# Nanobody substitutions against a Saprospiraceae DUF3788 protein

The target was a DUF3788 family protein from a Saprospiraceae bacterium, and the binder was a 113-residue nanobody (VHH).

Target sequence: MSEEPVISVFQDKDQMPDAQGLKIQLEDTYAYWNNIHDFVLDHYPKAVELWSFFSKKYGWGYRLKDKRRAIIYLTPYSGYFVVTMLFGPRALASVYASDIDPWIKKTLEEGKQYPEGKVLRIPVKDATWLDSIKKLIAIKLAF

Starting design: QVQLQESGGGLVQAGGSLRLSCAASGNTFSKTIFGWYRQAPGKEREFVAAILSDGDTIYADSVKGRFTISRDNAKNTVYLQMNSLKPEDTAVYYCASIVTGYWGQGTQVTVSS

Predicted structure:
């Protein structure tokens, strides 16, 4: 996680992002953010939404989580956002065994192995990865 | 409170077909992600297939093209159509409501050569 940081467009620790500010920054990709957000909450309504200011360097990030872990991180940029997911060993095995897009499997295979698992970061600049992200969330929610 | 009941397991010759059913009781079937998992003796439970609330599907590579997961929201039932069965498909098959963590009792599928 520490070698490929995401850096939020929201850098003011005293001003937590709101929906209007997020819409302005994400532009056309705001619809994809909401699509992913709604997918998680529709299928896991006990998920808790959380904006966190990680540091002056990284800025504000957004999480959907439960008591055990973050399900998904969303980091806003100007005109797009980055989805970050951590896959523990059992979820990772299910991803590798599944028919998920080969690029995702290759990215995970080549990624750094942490004790908790592997990290996947996907820039969402258009609709290309939306269906894959939803399938990954479904796999992760089983664990 | 979701209860899941599998049926349709049994003994079949290699190359044959079986259809498993998972009857779900509860009030949120149409929004639930369902999955099929299997466990062979001495092995860990492994993923077989999942179906999202919008009907989109995920398959294990080992079953893709042979197995089809589907759902009938009117009957609150999830199905697994298993074609071209192989001896390595022999396992107890479990239906799961993935998000809620509820599992069925399992149904035995045995594929003889």

All structures and binding changes were computed by a prediction model rather than measured. Residues are numbered sequentially along each chain, not by an antibody scheme.

The starting design sat against a mostly helical surface. Binder I33 in CDR1 and L52 in CDR2 met over target A138, while binder S53 hydrogen-bonded to target H43. Binder D56, T57 and I58 gathered around target K135. Further along, binder Y59 and framework residues F47, D61 and K64 lined the target's A97–D99 stretch. In CDR3, I98 rested against target L141 and A142, and V99 against target H43 and Y44.

## 1. L52S and S53A

Introducing L52S and S53A gave a decline in predicted binding. Binder L52 had nestled among target F39, K134 and A138, and binder S53 had hydrogen-bonded to target H43. The candidate could not be placed reliably on the target. Losing either the leucine's nonpolar surface or the serine's hydroxyl could have been responsible. The starting sequence remained the working design.

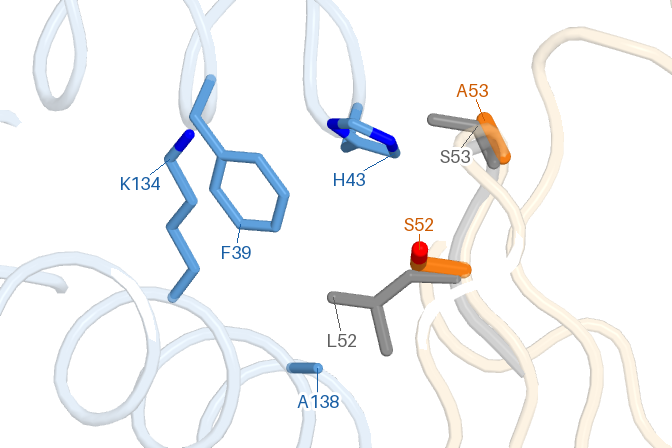
L52S and S53A laid onto the earlier design's pose, with old side chains in gray, new ones in orange, and target F39, H43, K134 and A138 in blue. The close-ups each come from a single predicted structure, whose polar contacts are dashed; the discussion ignores those that don't recur across predictions.

## 2. D56L

The model's output for D56L was greatly improved binding to the target. In CDR2, D56 had formed a salt bridge with target K135 but sat close to the like charge of target D131. Leucine instead lay against target D131, K134 and K135. It probably relieved the repulsion while covering the hydrocarbon stems of the lysines.

Elsewhere, binder D54 gained a salt bridge with target K134, and binder Y59 and D61 settled against target D99 and A97, respectively. Binder V99 lost touch with target H43. D56L was carried forward.

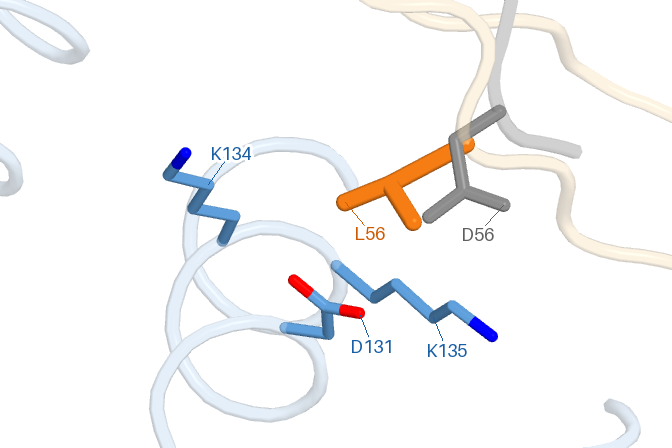
D56L with target D131, K134 and K135.

## 3. L52G and Y59F

Under L52G and Y59F, predicted affinity for the target went down sharply. Glycine removed the side chain that had met target F39, K134 and A138. Phenylalanine removed only the hydroxyl of binder Y59, a neighbor of target D99. No dependable arrangement of the complex emerged. The missing leucine seemed the likelier cause, though the substitutions were not separated, and neither was kept.

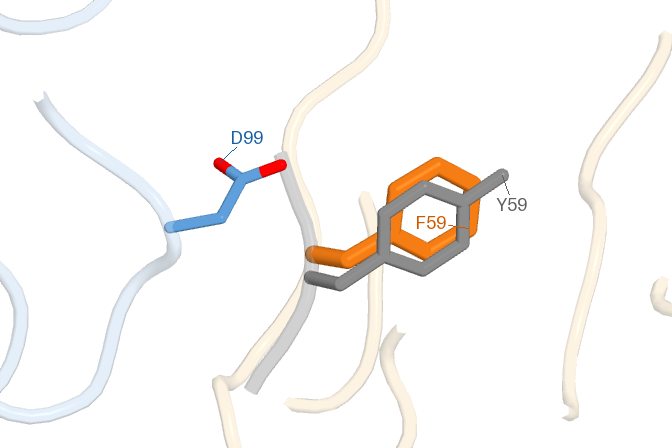
Y59F with target D99.

## 4. T28N and I98V

Introducing T28N and I98V brought an improvement in modelled binding. Binder position 28, in CDR1, had no lasting contact with the target as either threonine or asparagine. In CDR3, the smaller valine touched target A142, as isoleucine had. The contacts did not explain the gain, and neither substitution could be credited alone. Both joined D56L in the working design.

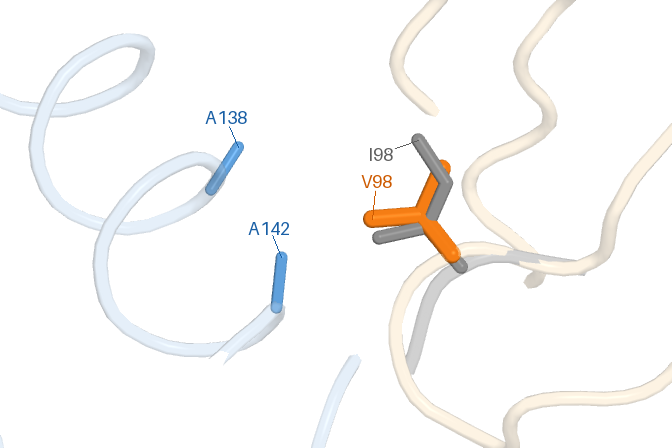
I98V with target A138 and A142.

## 5. S53K

For S53K, the model returned severely impaired binding. Serine had touched and hydrogen-bonded to target H43. Lysine still met H43, with a hydrogen bond involving backbone, and formed a salt bridge with target D42. However, binder K31 lost the salt bridge it had by then formed with D42, and binder Y59 no longer leaned on target D99. The longer side chain may have gained its pairing by displacing a more useful one. S53 was retained.

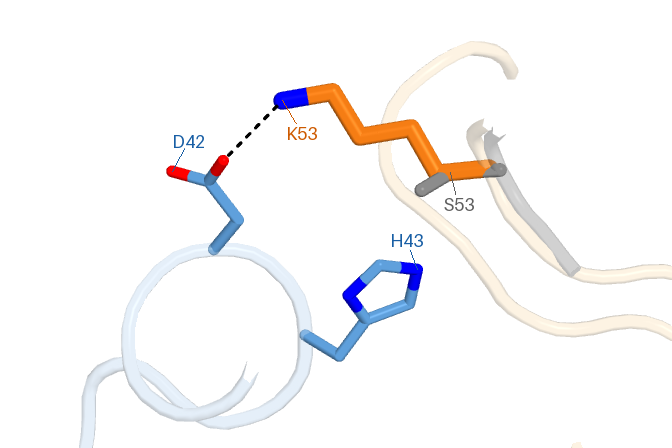
S53K with target D42 and H43.

## 6. T32I

Under T32I, computed affinity held roughly steady. This CDR1 position made no consistent contact with the target before or after, so exchanging a hydroxyl for more hydrocarbon apparently had little to act on. The working design kept T32.

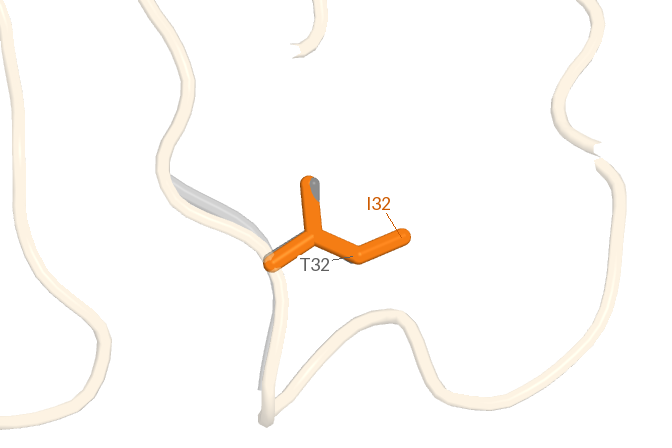
T32I, with no target residue near enough to be drawn.

## 7. I33L and D54I

Introducing I33L and D54I produced a steep decline in predicted binding. Binder I33 had rested against target H43 and A138, and binder D54 had paired with target K134. The model found no trustworthy placement for the candidate. Leucine's different branching might have fitted poorly, and isoleucine could not supply the aspartate's charge, but their separate effects were unknown. Both were dropped.

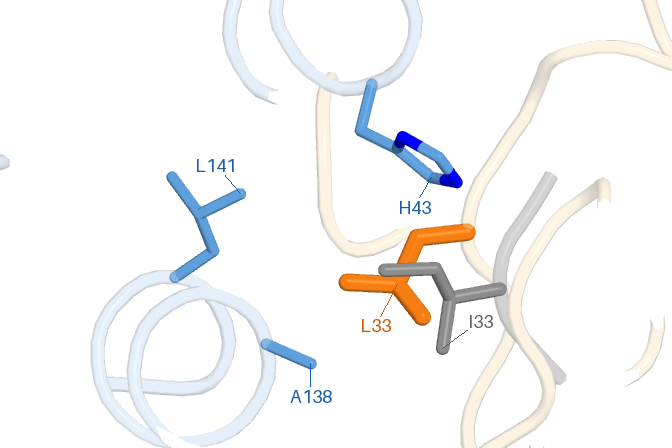
I33L with target H43, A138 and L141.

## 8. L56Y

The model's output for L56Y was much weaker binding to the target. Leucine had fitted against target D131, K134 and K135, whereas the tyrosine candidate's position on the target was uncertain. A long, rigid aromatic side chain was plausibly too bulky for this spot on the helix. L56 stayed.

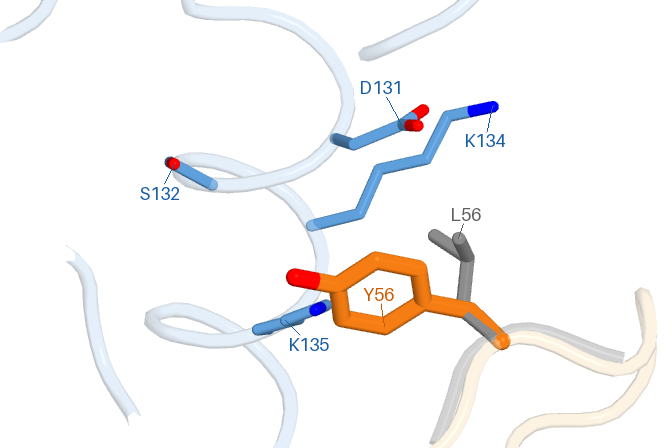
L56Y laid onto the earlier design's pose, with target D131, S132, K134 and K135.

## 9. Y59H

Under Y59H, expected affinity stayed about level. Histidine preserved the backbone hydrogen bonding with target D99 but not the tyrosine's packing against it, and binder K64 lost its salt bridge to the same residue. This suggested that the backbone pairing mattered more here than the identity of the ring. The substitution was not adopted.

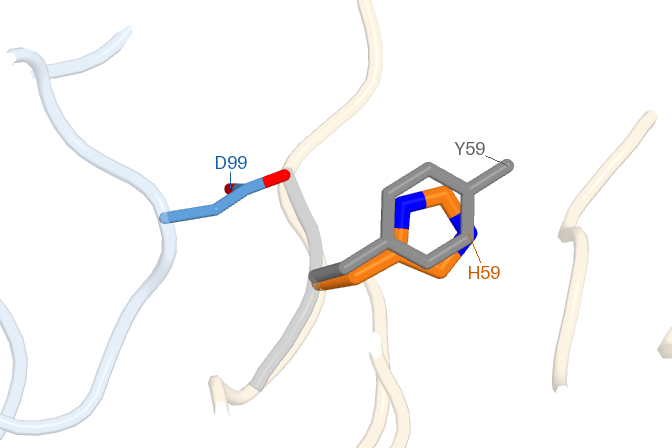
Y59H with target D99.

## 10. L52Y

Introducing L52Y led to a large decline in modelled binding. The leucine's seat among target F39, K134 and A138 gave way to a complex too uncertain to interpret. Tyrosine probably overfilled the space. Together with the serine and glycine candidates, each of which carried a second substitution, this pointed to a preference for a medium-sized nonpolar side chain. L52 was retained.

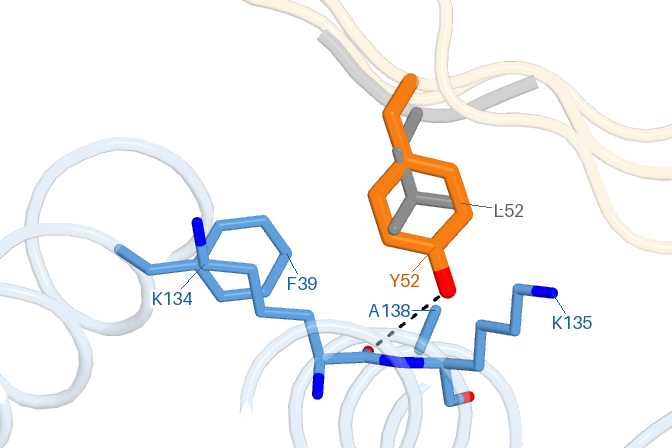
L52Y with target F39, K134, K135 and A138.

## 11. L56N

For L56N, the model reported impaired binding. Asparagine hydrogen-bonded to target D131 and still touched both it and target K135, but lacked the leucine's contact with target K134. Binder L52 gained contact with K135, while binder D54 came near the like charge of D131. The new hydrogen bond apparently did not repay that repulsion and the lost nonpolar cover, suggesting that leucine offered more than neutrality alone. L56 was kept.

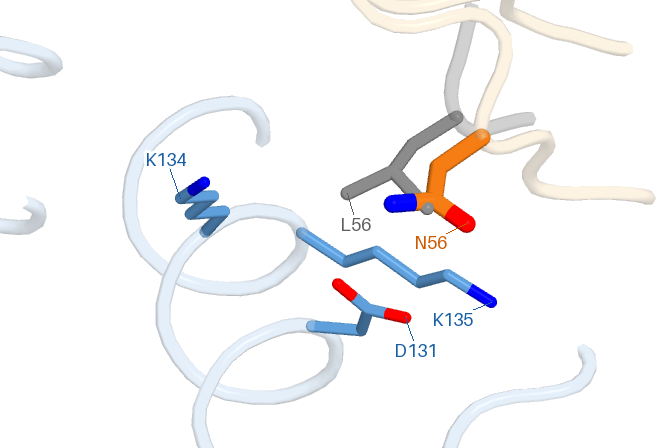
L56N with target D131, K134 and K135.

## 12. K31V and L56G

Under K31V and L56G, predicted affinity fell steeply. Valine could not reproduce the salt bridge from binder K31 to target D42, and glycine had no side chain to lay against target D131, K134 and K135. No reliable bound structure was obtained. Either loss could have contributed, and the candidate was set aside.

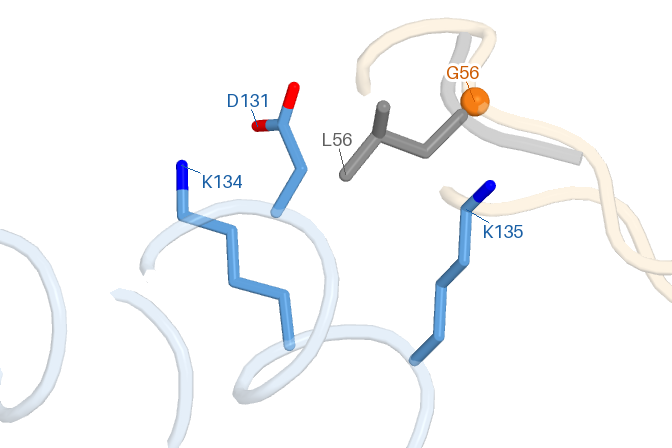
L56G with target D131, K134 and K135.

## 13. S53N

Introducing S53N gave a large drop in computed binding. Like serine, asparagine touched target H43 and hydrogen-bonded to it. Yet the salt bridge between binder K31 and target D42 disappeared, as it had with S53K. A side chain larger than serine seemed to disturb this neighboring pair even when its own contacts survived. S53 stayed.

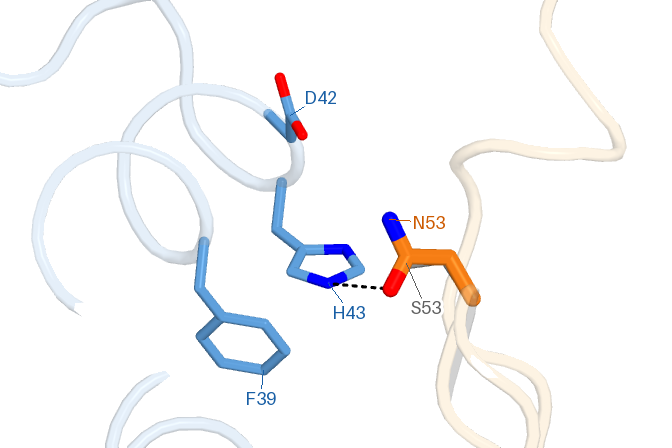
S53N with target F39, D42 and H43.

## 14. K31H

The model's output for K31H was weaker binding to the target. Histidine touched target D42 and hydrogen-bonded to it, in place of the lysine's salt bridge. Being shorter and mostly uncharged at neutral pH, it was probably a poorer partner for the carboxylate. The working design kept K31.

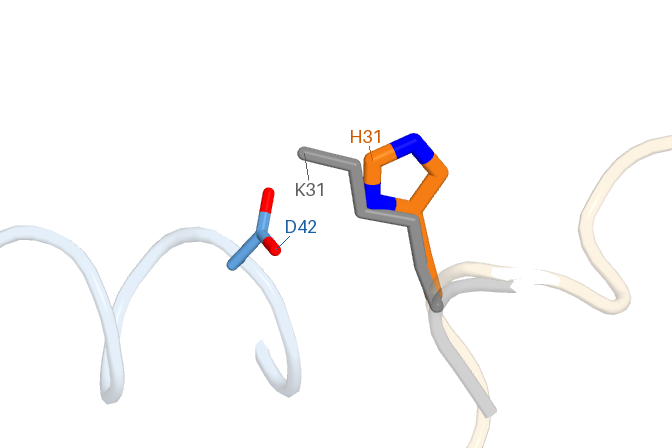
K31H with target D42.

## 15. T100E

Under T100E, predicted affinity for the target went up. Neither threonine nor glutamate at this CDR3 position held a persistent contact with the target, so the contacts left the gain unexplained. An effect on loop shape or longer-range electrostatics was possible. T100E was carried forward alongside T28N, D56L and I98V.

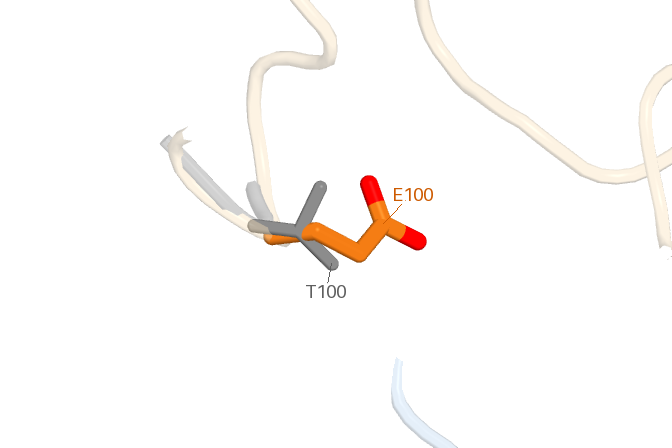
T100E, with no target residue close enough to be shown.

## 16. S30R

Introducing S30R produced no appreciable shift in modelled binding. Serine at this CDR1 position had no regular partner on the target, and arginine found none despite its reach and positive charge. The working design was unchanged.

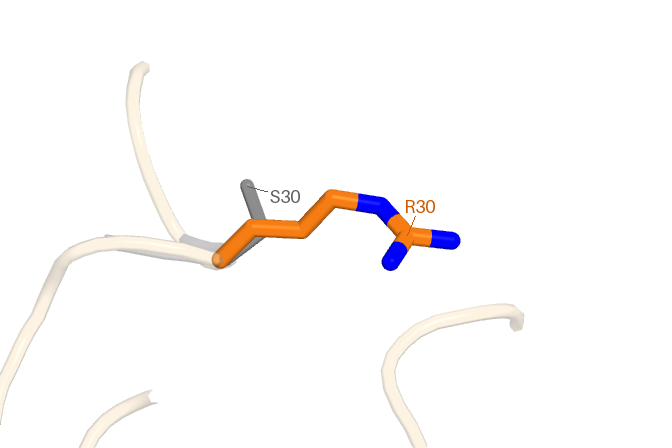
S30R, with no target residue within drawing range.

## 17. K31Y

For K31Y, the model predicted impaired binding. Lysine had both lain against target D42 and formed a salt bridge with it, and tyrosine kept the contact without the charge pairing. Binder D61 also lost its packing against target A97 and S98. As with histidine, touching the aspartate seemed an inadequate replacement for complementing its charge. K31 was retained.

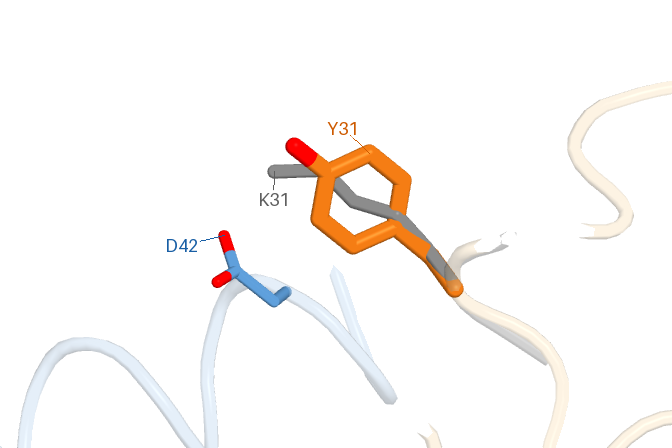
K31Y with target D42.

## 18. Y59H

Under Y59H, this time in the design carrying T100E, expected affinity held about steady. Backbone hydrogen bonding with target D99 again survived, while the tyrosine's packing and the salt bridge from binder K64 were lost. Binder I58 gained contact with target I139. The repeat supported the inference that the backbone did most of the work at position 59. Y59 stayed.

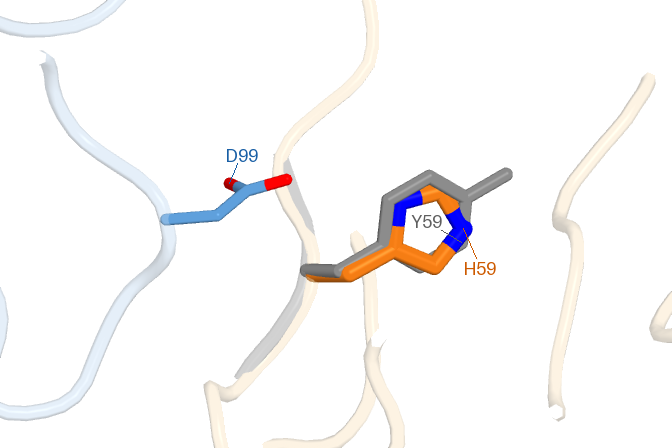
Y59H beside target D99.

## The resulting design

The best design overall carried T28N, D56L, I98V and T100E. It was predicted to bind far better than the starting design, and its interface was modelled with confidence.

Final sequence: QVQLQESGGGLVQAGGSLRLSCAASGNNFSKTIFGWYRQAPGKEREFVAAILSDGLTIYADSVKGRFTISRDNAKNTVYLQMNSLKPEDTAVYYCASVVEGYWGQGTQVTVSS

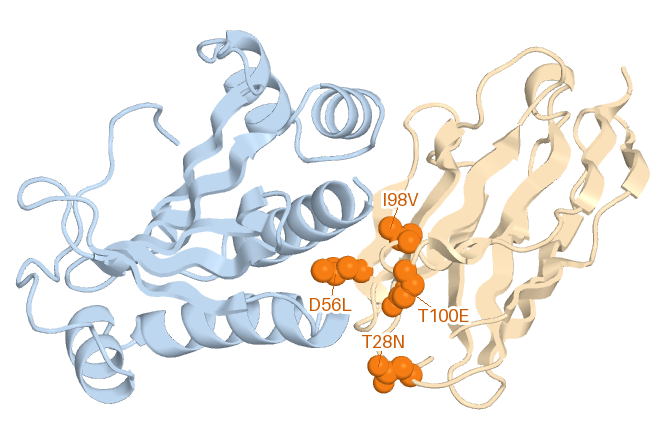
The whole final complex, with the target in pale blue, the binder in pale orange, and side chains that differ from the start as orange spheres.

## What this target wants from a binder

The predictions favored medium-sized aliphatic side chains against the target's helices. The clearest case was leucine at binder position 56, across target D131, K134 and K135, where it outperformed aspartate, asparagine and tyrosine. Although those target residues are charged, their hydrocarbon portions appeared to suit a nonpolar partner. Binder L52 and I33 continued this surface over target F39, A138 and H43, though I33 was never varied alone.

Around that patch, the predictions favored a positive lysine at binder position 31 for target D42, and a small, hydrogen-bonding serine at 53 for target H43. Binder D54 supplied a negative partner for target K134, but its contribution was not isolated. Binder Y59 and D61 paired backbone to backbone with target D99 and A97, and position 59 accepted histidine about as well as tyrosine. In CDR3, V98 and V99 covered target A142, Y44 and L141. T100E and the T28N–I98V pair were favored for reasons the contacts did not reveal, while the substitutions at binder positions 30 and 32 made little difference.

On the binder, the predictions argued against tyrosine at 52 or 56, an acidic or polar residue at 56, enlarging 53, and giving up the positive charge at 31. Shrinking either leucine was also disfavored, although that evidence came from paired substitutions.